Side-chain replacements in a minibinder against a streptococcal RNase H/acid phosphatase

The target is a bifunctional RNase H/acid phosphatase from Streptococcus, possibly a single domain of it. The site is a surface of helices and loops that mixes acidic, basic and aromatic side chains, and the binder is a helical miniprotein of 91 residues.

Target sequence: MKPTVCGQADLALLGIEMKVIFVRYGEPDYHELEERSYTGFGLDLAPLSEQGRRQAQELCQHPLLRSADLLVSSAMTRALETASYLIRDRQLPLFVEPLLHEWQVYQTGRGNFEKARSLFLENNGALLPSSPIQYETAEEMKARFVDCMAKYRDYQTVVLVAHRMLIRQFVPDKQIDFCQVIECEIEI

Starting binder sequence: KTLEQQFNILENRFFQILDGGSPLTAEEYKEAFGHLEQVVEVINKMKAAGMDPAKVAEHIDNALFMMKQFDKAMAEDGVDKYSTDGLRAAL

Co-folded model of the target and the binder:
């Protein structure tokens, strides 16, 4: 099979489909970090709120999790804490995946994140040369997702605890609530 | 806390409310609008303190974006209880 090395035709002929169960992390609590004037990186330290922990606890009983072979979590605290509840009653392996992080905006601050999101949506995930805010494109986000999921291709059903903008690349135009579960089949 | 720090906290809390889902509850709208009022107050304090006009203009632009997103949320939810016209005029 020659086309495999030059392009994606060989991967398509392999026909590797992975059932992915996306879980958006539970509600985070930024209050203490804000009071200490943390910004940017420091806000990624945020734990779940009390409500976020209850959301994750209720998720433990979700029937789709029974079919899972593997749990993979973003390295951000809110995702890892959510994942910790999902494995408590199950003997699932848990991997921490550095490339499963949220959509990246290259200017700090919540306002800049939201402005960048508005631009991203208006431009269908593209970054125009004149953009006032630099951000990760949809193409870049999907590329790193495909790269990291190749590590887990031997698993049939993988639960991914991840982030809203990343999940929206595979489930567009859908409201994604905290601890919402979304089943997809993704061709790797 | 500096006036810029106060602005940043209000901005973050405002967007946390909008990120929490749709439609927003009546209490969430009241809280979000209160943050907009406080942001205008903070900007007026920045002006009164003689802050660099370029930095003040940047905070005004950010506040106008917040108001744009608030108006969008109201339109999507069919809510007309609040108006940002007075807040925009106060900037």

At the outset, binder helix 1 sets N12 and R13 against the target's acidic E34/E35 patch, F15 against R110 and E114, and D19 against R24 and R164. From helix 3, D61, N62 and F65 gather around target K115. All structures and outcomes here come from computation, and none is measured. Each round modifies the working design, the best one up to that point.

1. F15A+S22H makes the modelled interaction weaker. Binder A15 still touches target R110 and E114, but its backbone hydrogen bond to R110 disappears, as does the salt bridge from binder D61 to target K115. Loop position 22 only grazes target Q175 either way, so removing the aromatic ring is the likelier cause.

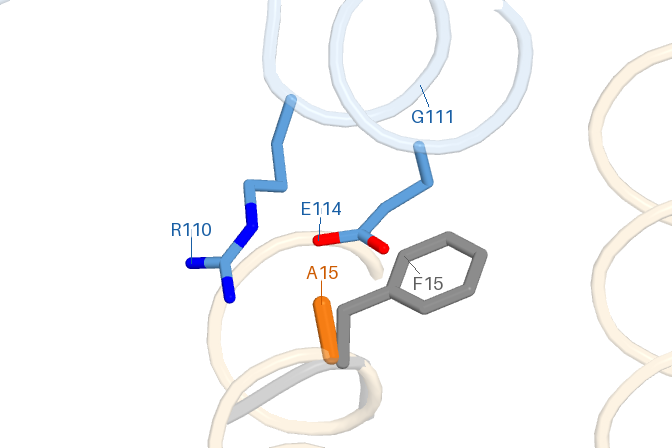
F15A beside target R110, G111 and E114, with the old side chain gray, the new one orange and target residues blue. Each close-up shows one of several predicted models, with close polar atoms joined by dashes; the text counts only contacts that most of the models share.

2. With K1M+F15L+D19E+D61H, computed binding goes down sharply. The replacements alter the binder's ring at 15 and two aspartates that pair with target R24, R164 and K115. The variant cannot be placed reliably, so no single lost contact can be blamed.

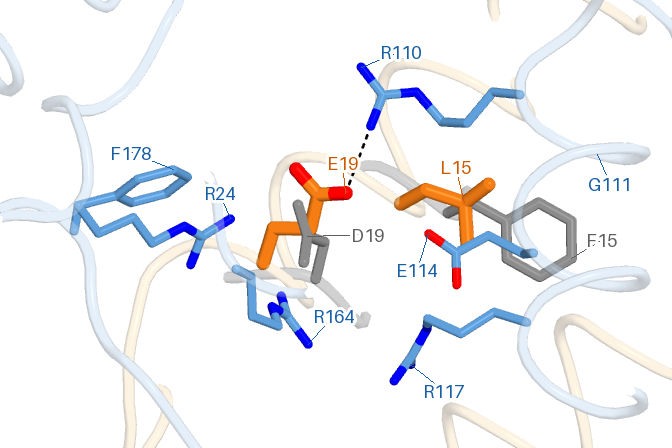
D19E and F15L among target R24, R110, G111, E114, R117, R164 and F178.

3. F15Y+G20K brings a predicted gain and becomes the working design. Binder Y15 keeps a ring against target R110 and E114, though without the backbone hydrogen bond. In the loop, K20 brushes target E27 where glycine had no steady partner, and binder Q16 gains a hydrogen bond to target E34. Either replacement could be responsible.

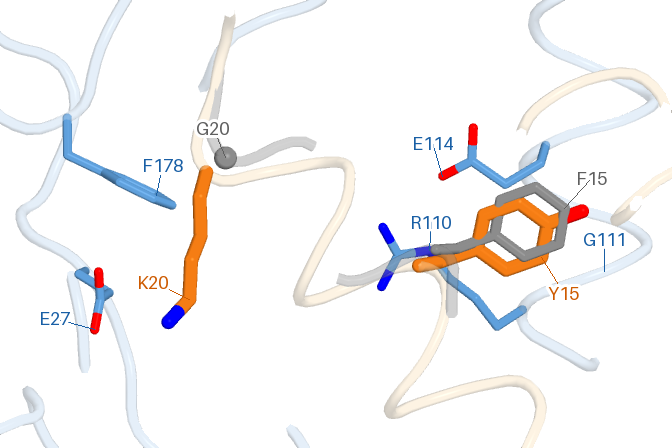
F15Y and G20K with target E27, R110, G111, E114 and F178.

4. L18R comes out ahead in the prediction and is carried forward. The helix 1 leucine had no lasting target contact, and arginine only skims target R164. However, binder R13 gains a hydrogen bond to target H31, and the backbone of binder D19 bonds to target R24 and R164. The benefit may be indirect, through better seating of the helix.

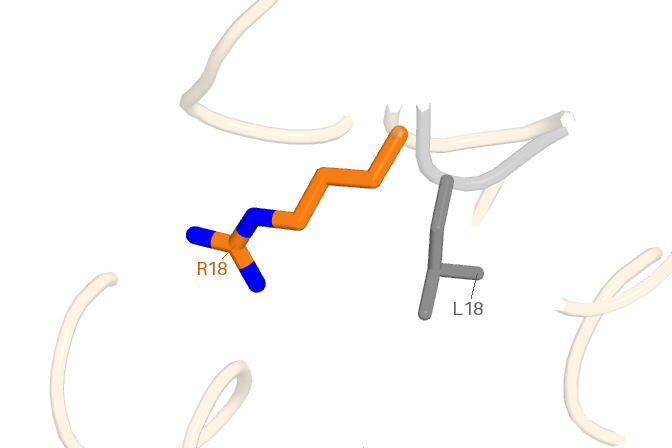
L18R, with no target residue near enough to be drawn.

5. E11D+D61E gives a large predicted loss. Binder D11 forms a hydrogen bond to the backbone of target G111, which glutamate hardly reached, while E61 loses the salt bridge to target K115. Both replacements preserve charge, suggesting that side-chain length matters at one or both positions.

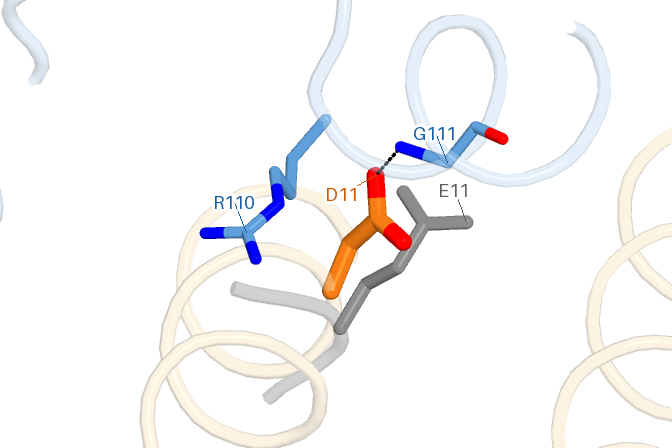
E11D next to target R110 and G111.

6. After E11I+Q16K, the modelled interaction is much weaker. Binder I11 rests against target R110, and K16 trades glutamine's contacts with target Y30 and E34 for a hydrogen bond to H31 and a salt bridge to E34. The binder shifts, and its K1 and Q5 lose their bonds to target E35 and S37. The new contacts apparently fail to compensate.

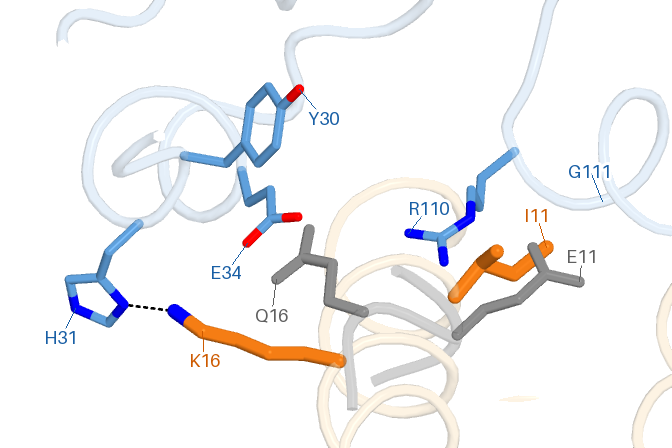
Q16K and E11I with target Y30, H31, E34, R110 and G111.

7. N12Y+K20N+D61Q+F65E falls far behind in the prediction, with no dependable binding geometry. In the working design, these binder positions meet target E34, F178, K115 and the E114/K115/S118 surface, respectively. Swapping the ring at 65 for a carboxylate near E114 is plausibly costly, but is not tested alone.

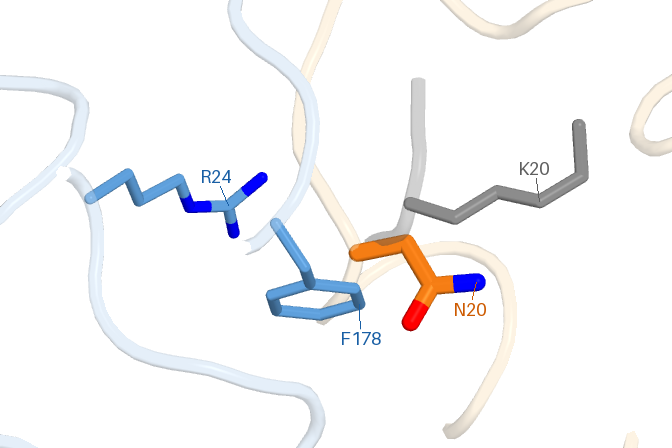
K20N near target R24 and F178.

8. Computed binding drops steeply with E11H+N12R+Y15K+D61R, and the binder's placement becomes uncertain. Binder Y15 lay against target R110, and D61 paired with target K115. Positive charges at both positions may repel those partners, while arginine at 12 may not reproduce asparagine's hydrogen bond to target E34.

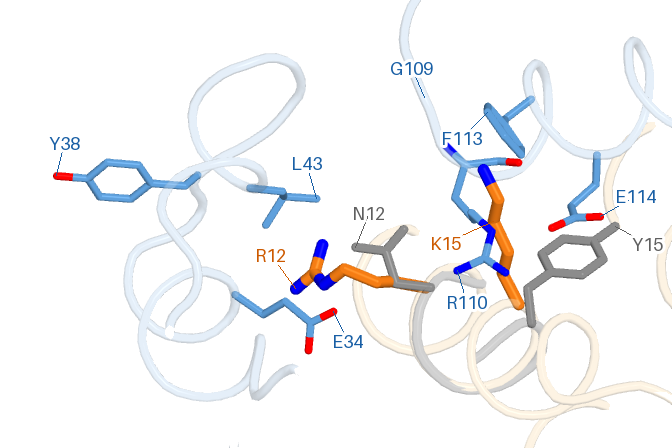
Y15K and N12R laid onto the working design's pose, with target E34, Y38, L43, G109, R110, F113 and E114.

9. Y15R+D19L+D61A+F65D produces a large predicted loss. The binder gives up two rings that flank target E114 and two carboxylates that pair with target R110 and K115. No trustworthy complex emerges, probably because packing and charge pairing are removed together.

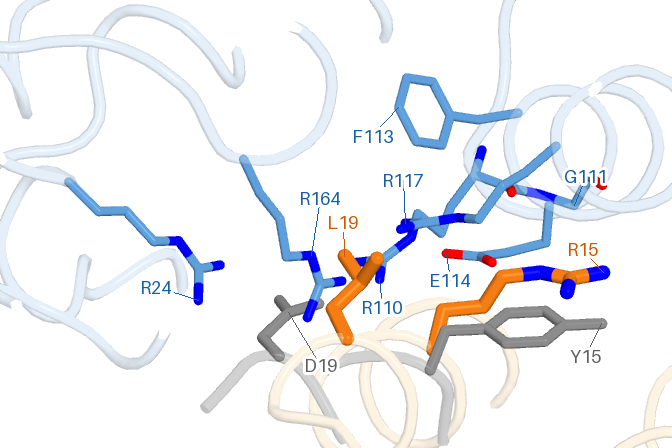
D19L and Y15R laid onto the working design's pose, with target R24, R110, G111, F113, E114, R117 and R164.

10. E11Q leaves computed binding about the same and is not kept. Glutamine sits somewhat more closely against target G111 than glutamate does. The negative charge at binder position 11 therefore seems dispensable.

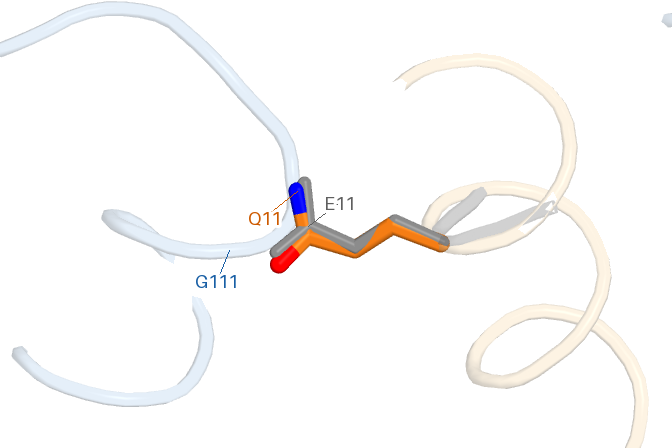
E11Q beside target G111.

11. K1E+R13Y+D19E+G21R makes the modelled interaction far weaker, leaving no reliable pose. Binder K1 and R13 had supplied salt bridges to the target's E34/E35 patch, so reversing one charge and removing the other may hurt. Lengthening D19 near target R110, or enlarging loop residue G21 near target Q175, could also contribute.

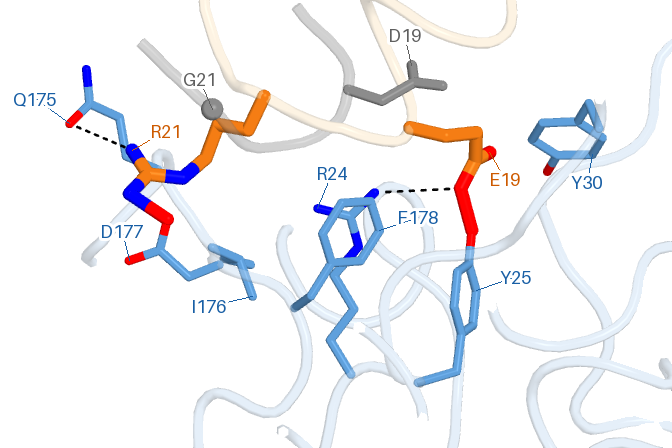
D19E and G21R with target R24, Y25, Y30, Q175, I176, D177 and F178.

12. E11R comes out far behind in the prediction, and the binder no longer docks convincingly. Glutamate's faint contact with target G111 does not explain so large an effect. Since neutral glutamine is tolerated, a long cation may be unwelcome near target R110.

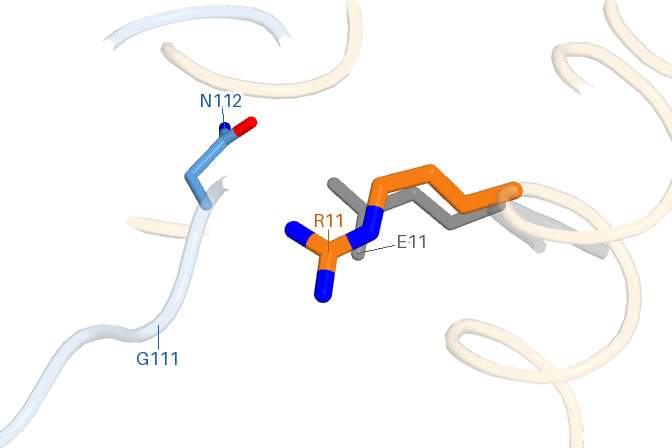
E11R beside target G111 and N112.

13. With Q16W, computed binding goes down. Tryptophan lies against target P28 and Y30 but gives up glutamine's hydrogen bond to E34. Binder I9, R13 and D19 also lose contacts with target E34, H31 and R24, respectively, suggesting that the bulky ring unsettles helix 1.

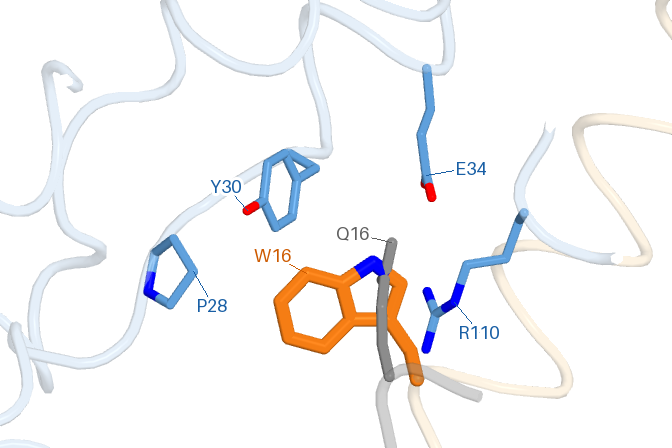
Q16W with target P28, Y30, E34 and R110.

14. Q16R comes out about level in the prediction, so the working design keeps glutamine. Arginine retains the contact with target Y30 and turns the hydrogen bond with E34 into a salt bridge. Binder I9 and R13 lose contacts with target E34 and H31, which may offset the added charge pairing.

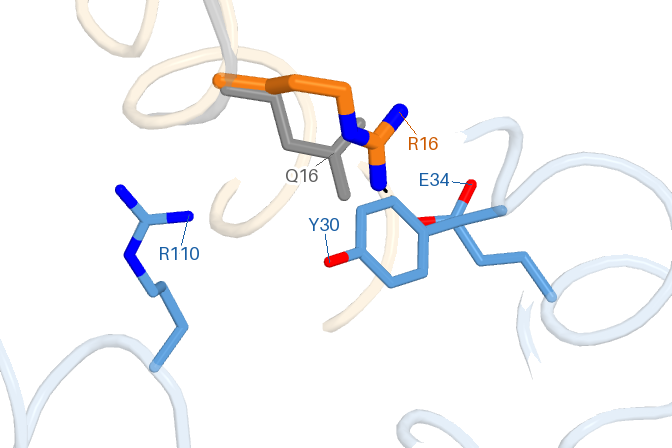
Q16R with target Y30, E34 and R110.

15. E11Q+E31K+Q69M+D80K makes the modelled interaction stronger and is adopted. Binder Q11 stays at the edge of target G111, M69 in helix 3 newly grazes target S118, and positions 31 and 80 still have no steady partner. The backbone hydrogen bond from binder S22 moves from target Q175 to D177. E11Q alone made no clear difference, and these small contact changes do not explain the gain.

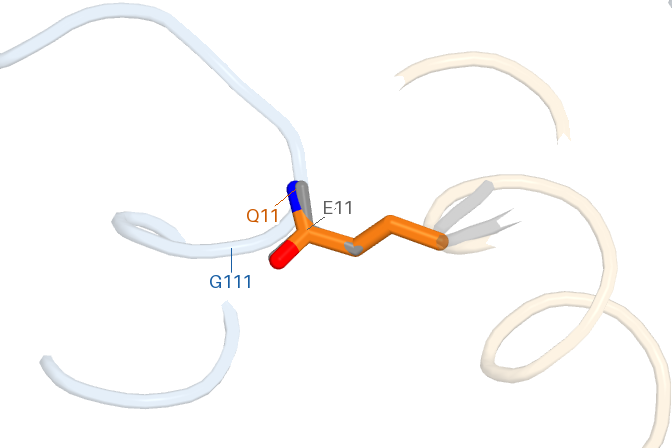
E11Q next to target G111.

The best design overall is that of round 15, which carries E11Q+F15Y+L18R+G20K+E31K+Q69M+D80K. It comes out far ahead of the start in the prediction, with a confidently modelled interface.

Final binder sequence: KTLEQQFNILQNRFYQIRDKGSPLTAEEYKKAFGHLEQVVEVINKMKAAGMDPAKVAEHIDNALFMMKMFDKAMAEDGVKKYSTDGLRAAL

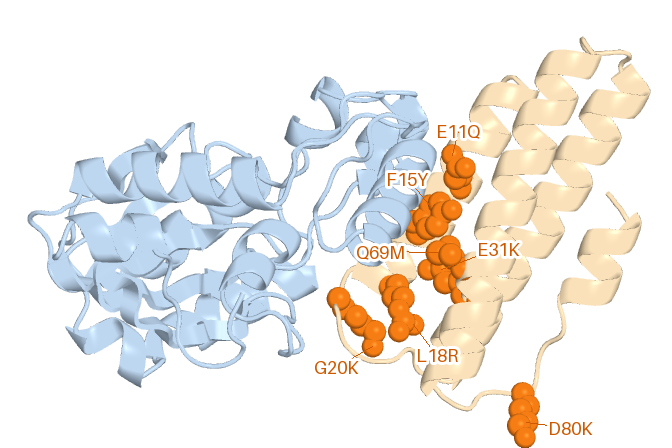
The whole final complex, with the target pale blue, the binder pale orange and side chains that differ from the start as orange spheres.

The predictions favor a binder that matches each charged region of this target. Basic K1 and R13 and the amides N12 and Q16 serve the target's E34/E35 patch, with arginine tolerated at 16. Aspartate at binder position 19 meets target R24, R110 and R164, while D61 and N62 hold target K115. Aromatic rings at binder positions 15 and 65 cover the target helix from R110 to S118. Arginine at 18 is the only replacement to give a predicted gain alone, whereas Y15 with K20, and Q11 with K31, M69 and K80, are supported as groups.

The predictions disfavor arginine at binder position 11 and tryptophan at 16. Every variant that removes a ring at 15 or 65, or replaces D19 or D61 even with glutamate, also shows a predicted loss. Those replacements always come with others, so retaining the rings and aspartates is a cautious inference.